The target is a bacterial DUF4160 domain-containing protein.

Target sequence: MRIINIHSPDIKQYQEFYTMPIIARFYGIIIKMFFIQSEHQPPHFHAIYGEYNAIFAIESLEMIEGDLPKRAYAFIAEWAQEHQQELLDMWNTQEFKQLPGLE

Starting nanobody binder, numbered sequentially along the chain: QVQLVESGGGLVQPRGSLRLSCAASGFTISDYIVSWYRQAPGKEREMVSTISPRRGRTNYSDSVKGRFTISRDNAKNTVYLHMNSLKPEDTAVYYCNAKYYRGSPWGQGTQVTVSS

Computed backbone of the complex, before any changes:
């Protein structure tokens, strides 16, 4: 396996991908929002729980990619419903803010 | 194998009341977002009301606020829509939907007709 050269012209792209902000944390779940350059992707957020990774559409609140244990899904759905407008606003304005976790 | 079954629709006079039921089987309804939608002829399906998992926080479209109430009975695994002060514009097929983690099941719908 070759070691990646850190002087490659793609270093900025790697840094943006790995440094995307955490929007919320609760019950071992991490919520992130990525502004990756897919201009046709609907507003979405990522939910990370241990080794599980899932993508939720903000407008429908449906899990559109990935998988999660049933309990983690239920917590994320409750949280996302409560914060749906804030998530949409954040996506549309490109201004990241931390949101409260689920009580 | 998961299912939602709506019931309780019918013909009602203006200013009347009706209660719709959304009975779930194959899953615990309180673990998921459950919503009532409606679709009138020639119109798009629109959200009416929603209830959150766990604590049951509710939300309503502006057109039904103050007239409709969503509730959940966990022992019966059922979500209700209590409709009061009904108007002709409430005439629609009403659908129940759950955001289940392996799909989003819909019921078959129940017709509500408010006639003058």
């Amino acid at each position: 396996m070759r070691i990646i050269n850190i002087h490659s012209p793609d270093i900025k792209q790697y840094q943006e991908f790995y440094t995307m902000p955490i929007i919320a944390r609760f019950y071992g779940i991490i919520i992130k929002m990525f502004f990756i350059q897919s201009e046709h992707q609907p507003p979405h957020f990522h939910a990370i729980y241990g080794e599980y990774n899932a993508i939720f559409a903000i407008e429908s609140l449906e899990m559109i990619e990935g998988d999660l244990p049933k309990r983690a899904y239920a917590f994320i759905a409750e949280w996302a419903q409560e914060h749906q407008q804030e998530l949409l606003d954040m996506w549309n304005t490109q201004e990241f803010k931390q949101l409260p976790g689920l009580e | 194998q998961v299912q939602l079954v709506e019931s309780g629709g019918g013909l009602v006079q203006p200013r009347g009341s009706l209660r719709l039921s959304c009975a779930a089987s194959g899953f615990t309804i309180s673990d998921y977002i459950v919503s009532w939608y409606r679709q009138a002829p020639g119109k798009e399906r629109e959200m009416v009301s929603t209830i959150s998992p766990r604590r049951g926080r509710t939300n309503y479209s502006d057109s039904v606020k103050g007239r409709f109430t969503i509730s959940r009975d966990n022992a019966k695994n059922t979500v209700y829509l209590h409709m009061n002060s009904l108007k002709p514009e409430d005439t629609a097929v009403y659908y129940c939907n759950a955001k289940y983690y392996r799909g989003s099941p819909w019921g078959q719908g129940t017709q509500v007709t408010v006639s003058s």

All structures and binding outcomes described here are computed, and none comes from an experiment.

In the first round, valine in place of Ser104 in the binder's CDR3 gives a predicted interface far worse than that of the running best, which is the starting design. The serine hydrogen-bonds to the target's Glu62, as valine's side chain cannot. The variant has no reliable modelled pose, however, so the cause remains uncertain.

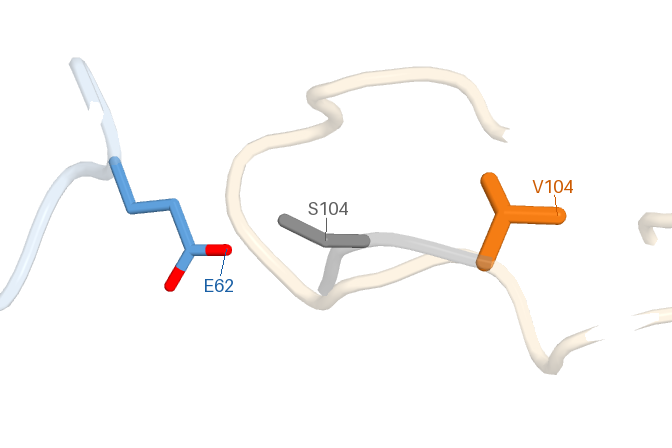
Valine in place of Ser104 near target Glu62, with the old side chain gray, the new one orange and target residues blue. In every panel, a dashed line is a polar contact in that particular model; the text follows the consensus of the predictions, so the two can differ.

With isoleucine in place of Ser104, predicted binding is essentially unchanged, and serine stays. Isoleucine makes no lasting target contact, and a few contacts elsewhere drop away while binder Tyr101 gains a hydrogen bond to target Asp67. The bond to Glu62 thus seems dispensable, and the contacts do not explain why valine fares so much worse.

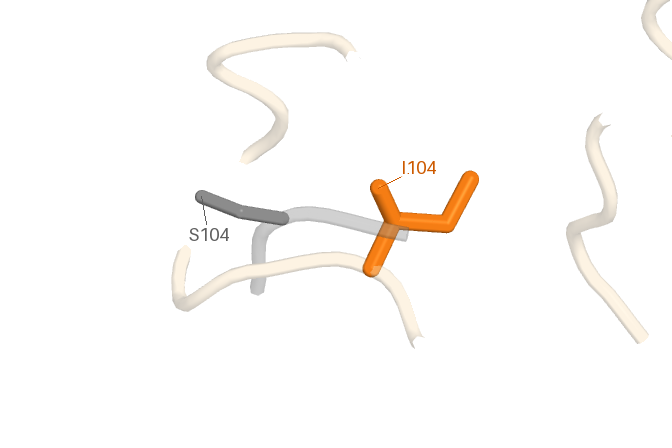
Isoleucine in place of Ser104, with the old binder laid onto the new pose and no target residue close enough to draw.

The binder bearing lysine in place of Arg54, in CDR2, is predicted to underperform the running best by a wide margin. The arginine lies against the target's helical Phe75 and Glu78, forms a salt bridge with Glu78 and hydrogen-bonds to the backbone of Glu103. Lysine yields no dependable pose, suggesting that positive charge alone is not enough here.

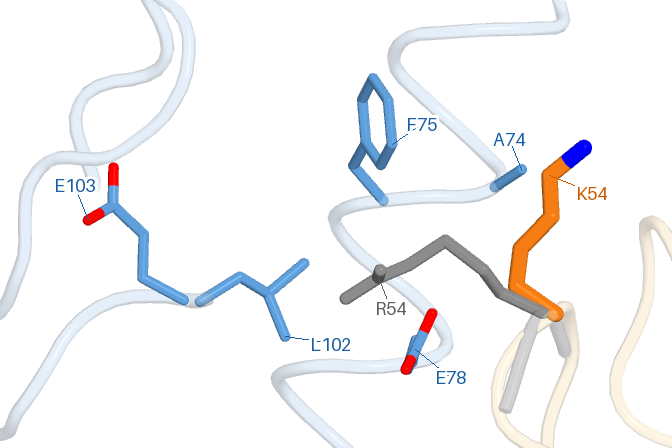
Lysine in place of Arg54, with target Ala74, Phe75, Glu78, Leu102 and Glu103.

If isoleucine is put in place of Arg54, binding is likely to be better, and this design becomes the running best. Isoleucine rests on target Ala74, Phe75 and Glu78, and its backbone hydrogen-bonds to Glu78. Binder Ser52 and the backbone of Arg55 also gain hydrogen bonds to Glu78, while Arg55 loses its salt bridges to Glu78 and Glu82. A branched hydrophobic side chain plausibly suits this nonpolar patch of helix better than a long charged one.

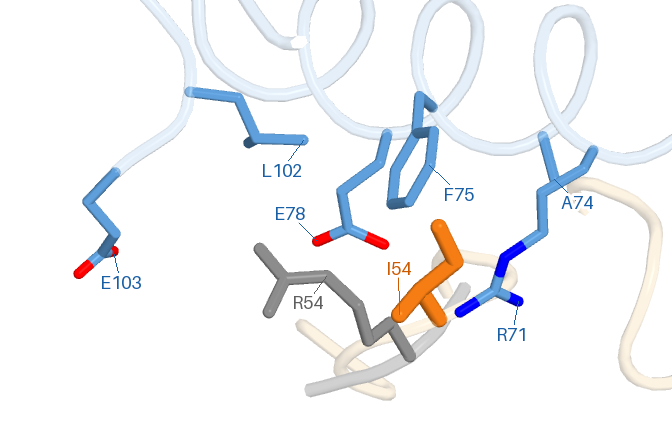
Isoleucine in place of Arg54, with target Arg71, Ala74, Phe75, Glu78, Leu102 and Glu103.

The interface with serine in place of Tyr101, in CDR3, is likely equal to that of the running best, and tyrosine is kept. The tyrosine lies on the target's Met63, whereas serine only grazes Glu62 and Met63. Binder Arg102 gains a hydrogen bond to the backbone of target Ile64, which may offset the lost packing.

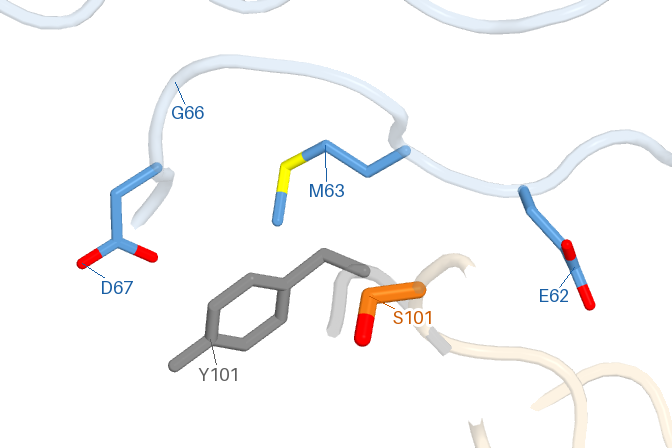
Serine in place of Tyr101, with target Glu62, Met63, Gly66 and Asp67.

For glutamate in place of Asp31, in CDR1, the binding prediction is about unchanged, so aspartate remains. Aspartate sits against target Lys70 and forms a salt bridge with it, while the longer glutamate just brushes Lys70, Tyr73 and Ala74. The salt bridge apparently contributes little.

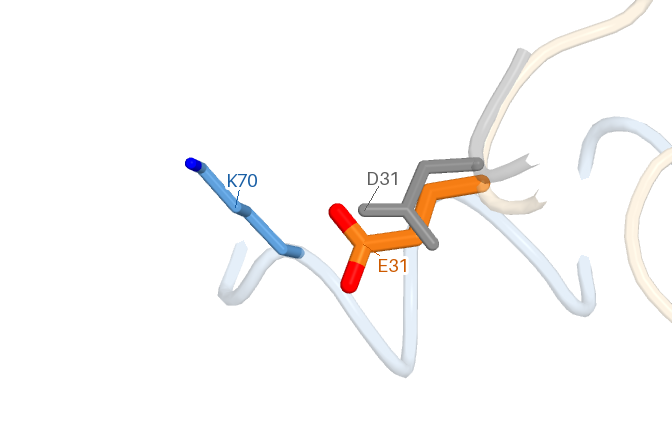
Glutamate in place of Asp31, with target Lys70.

The binder bearing tyrosine in place of Ile33, also in CDR1, is predicted to fall far below the running best. Isoleucine nestles against the target's loop residue Leu61 and helical Ala77 and Gln81. The tyrosine variant finds no convincing pose, perhaps because its ring is too large for that space.

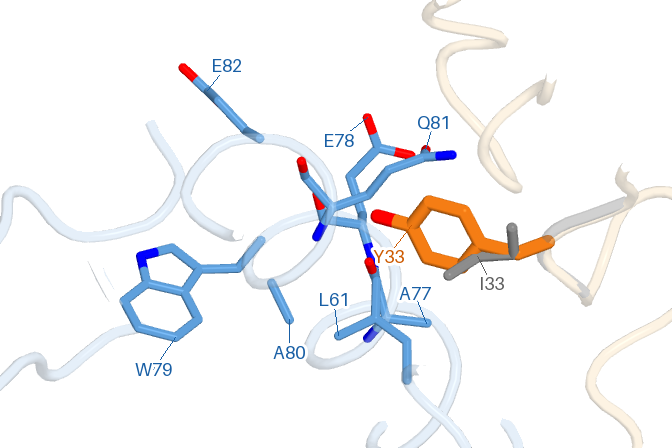
Tyrosine in place of Ile33, laid onto the earlier design's pose, with target Leu61 and Ala77 through Glu82.

If histidine is put in place of Tyr32, in CDR1, binding is likely to improve, and the substitution joins Ile54 in the running best. Tyrosine lies against target Tyr73, which the smaller histidine hardly reaches, and binder Asp31 stops packing against target Lys70. These reduced contacts do not account for the gain.

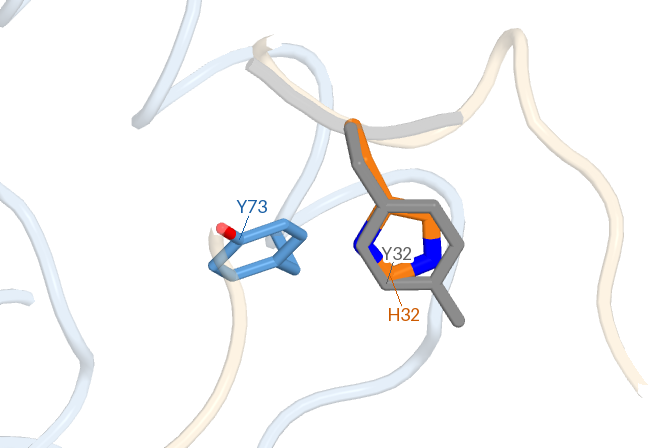
Histidine in place of Tyr32, with target Tyr73.

The interface with histidine in place of Pro53, in CDR2, is likely far worse than that of the running best. Proline fits against the target helix at Ala74, Ala77 and Glu78, and the variant cannot be placed with confidence. A larger, polar ring may crowd the two alanines, and losing proline may also loosen the loop.

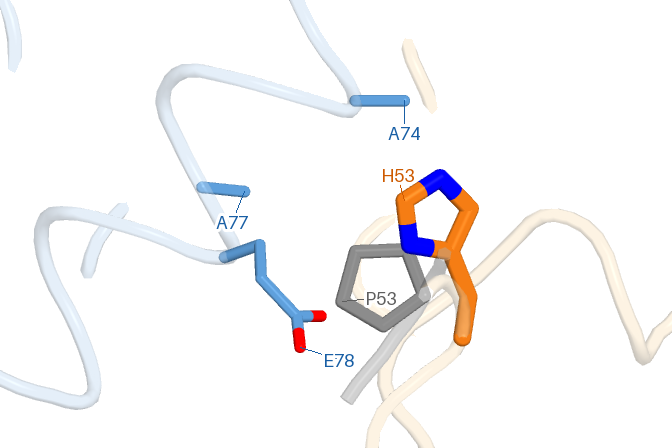
Histidine in place of Pro53, with target Ala74, Ala77 and Glu78.

With threonine in place of Ser52, in CDR2, predicted binding is about unchanged, and serine is retained. Threonine preserves the hydrogen bond to target Glu78 and adds packing against Glu78 and Gln81. Other gains and losses appear to cancel: binder Arg55 and Tyr101 pick up packing contacts, while Thr50 and Tyr100 lose hydrogen bonds to target Gln81 and Met63, respectively.

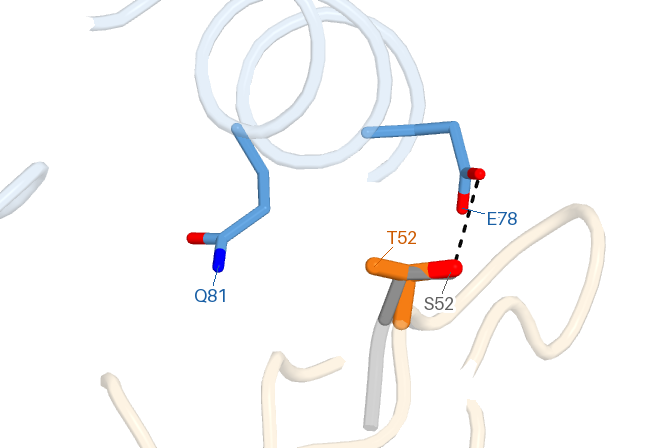
Threonine in place of Ser52, with target Glu78 and Gln81.

The binder bearing phenylalanine in place of Tyr100, in CDR3, is predicted to underperform the running best. Tyrosine lies against target Met63 and Tyr73 and shares a backbone-to-backbone hydrogen bond with Met63. Phenylalanine only skims Glu62 and Tyr73, and binder Tyr101 loses a hydrogen bond to target Asp67. Since the two side chains differ by just a hydroxyl, that group may help seat the loop.

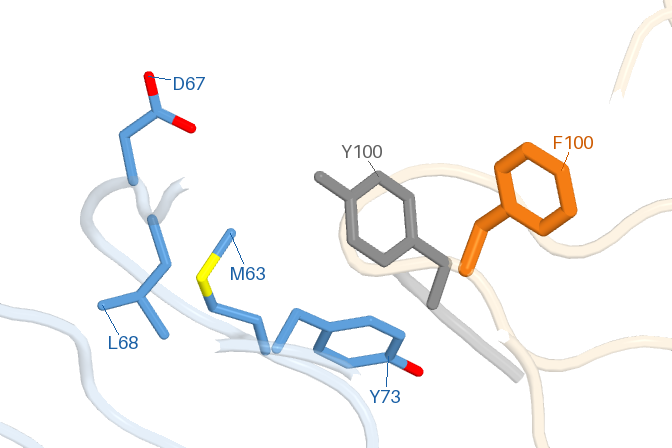
Phenylalanine in place of Tyr100, with target Met63, Asp67, Leu68 and Tyr73.

If isoleucine is put in place of Tyr101, binding is likely to be much poorer. Isoleucine keeps the packing against target Met63 but cannot make tyrosine's hydrogen bond to Asp67, and binder Tyr100 loses its backbone bond to Met63. Serine was tolerated in an earlier design without bonding to Asp67, so the trouble may lie in a branched, nonpolar side chain disturbing the loop.

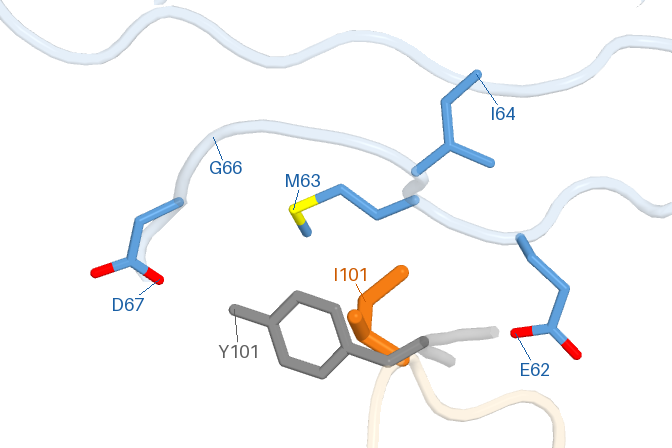
Isoleucine in place of Tyr101, with target Glu62, Met63, Ile64, Gly66 and Asp67.

Tyrosine in place of Ile33, now tried alongside His32, gives an interface that is likely far worse than that of the running best. Isoleucine's fit against target Leu61, Ala77 and Gln81 again gives way to an unreliable pose. The repeated result supports the idea that space here is limited.

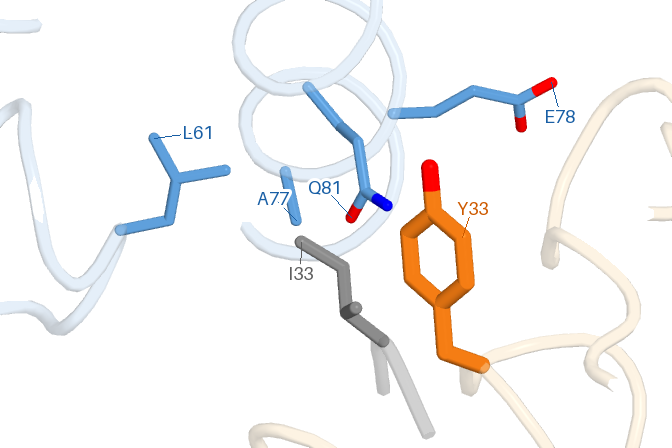
Tyrosine in place of Ile33, with target Leu61, Ala77, Glu78 and Gln81.

With leucine in place of Ser52, predicted binding is weakened relative to the running best. Leucine touches target Glu78, Gln81 and Glu82 but gives up the hydrogen bond to Glu78. Binder Arg55 regains a salt bridge to Glu78, yet Ile33, Thr50 and Pro53 each lose a contact. Given that threonine is tolerated, this polar site seems to prefer a small side chain with a hydroxyl.

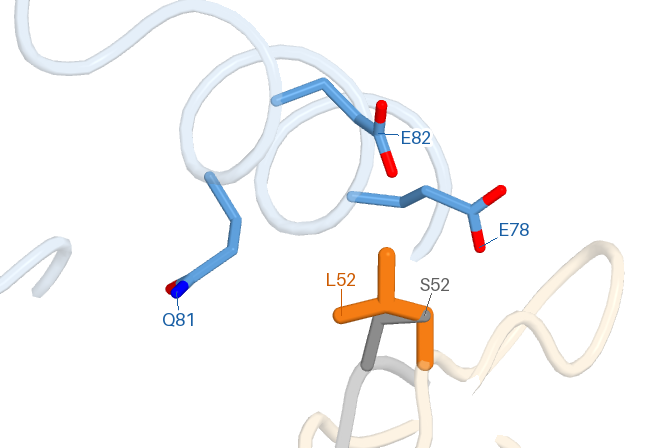
Leucine in place of Ser52, with target Glu78, Gln81 and Glu82.

The binder bearing glycine in place of Arg55, in CDR2, is predicted to perform far worse than the running best. Glycine keeps the backbone hydrogen bond to target Glu78 but loses arginine's packing on that residue and its bond to the Glu103 backbone. Binder Thr50, Pro53 and Tyr100 also lose contacts. Removing a positive charge beside an acidic surface and making the loop more flexible could both contribute.

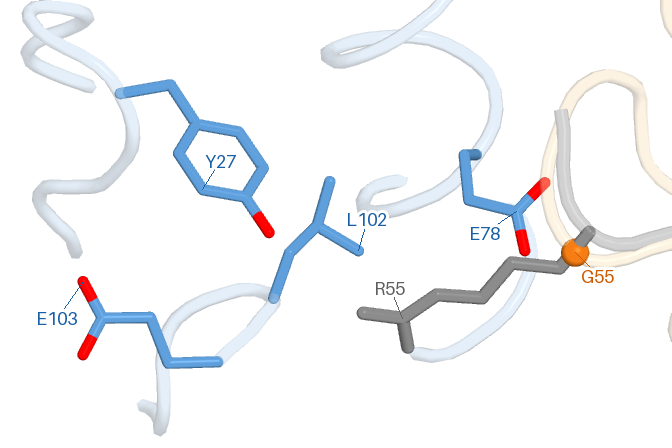
Glycine in place of Arg55, with target Tyr27, Glu78, Leu102 and Glu103.

If arginine is put in place of Tyr101, binding is likely to be better, and the substitution is carried forward. Arginine maintains the packing against target Met63, forms a salt bridge with Asp67 where tyrosine made a hydrogen bond, and bonds to the backbone of Gly66. Binder Lys99 gains a hydrogen bond to the backbone of target Ser60, and binder Tyr100 now reaches target Lys70. Arginine's nonpolar stem and charged tip appear to suit a loop presenting both methionine and aspartate.

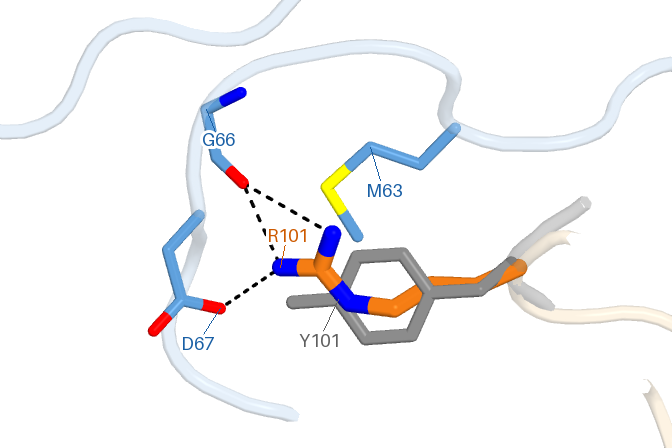
Arginine in place of Tyr101, with target Met63, Gly66 and Asp67.

The best design overall carries His32, Ile54 and Arg101. It is predicted to bind far better than the starting design, with a confidently modelled interface in which His32 hydrogen-bonds to target Lys70.

Its sequence is: QVQLVESGGGLVQPRGSLRLSCAASGFTISDHIVSWYRQAPGKEREMVSTISPIRGRTNYSDSVKGRFTISRDNAKNTVYLHMNSLKPEDTAVYYCNAKYRRGSPWGQGTQVTVSS

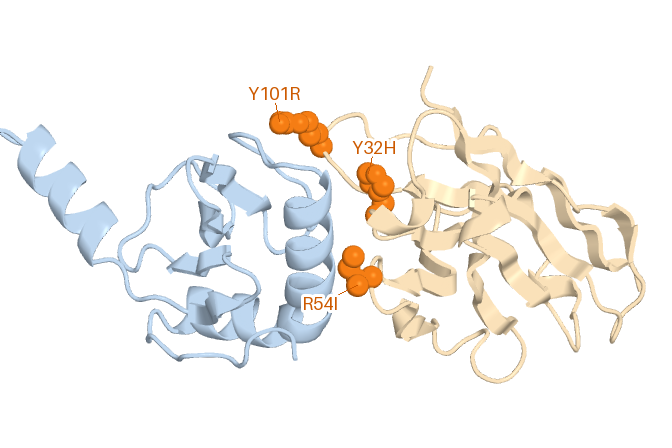
The whole final complex, with the target pale blue, the binder pale orange and side chains that differ from the start as orange spheres.

The predictions favor a binder that engages both the target's helical face from Lys70 to Glu82 and its loop from Ser60 to Asp67. On the helix, they favor compact nonpolar side chains: binder Ile33 against target Leu61, Ala77 and Gln81, binder Pro53 over the two alanines, and binder Ile54 against Ala74 and Phe75. The acidic surface around target Glu78 is best served by a small hydroxyl side chain at binder position 52 and arginine at 55, with binder Thr50 and Arg57, neither varied here, supplying further polar contacts. Along the target loop, the predictions favor binder Tyr100 against Met63 and Arg101 paired with Asp67. Histidine is preferred to tyrosine at binder position 32, for reasons that remain unclear.

The substitutions they disfavor in the binder are bulky rings at 33 or 53, leucine at 52, lysine at 54, glycine at 55, phenylalanine at 100, isoleucine at 101 and valine at 104.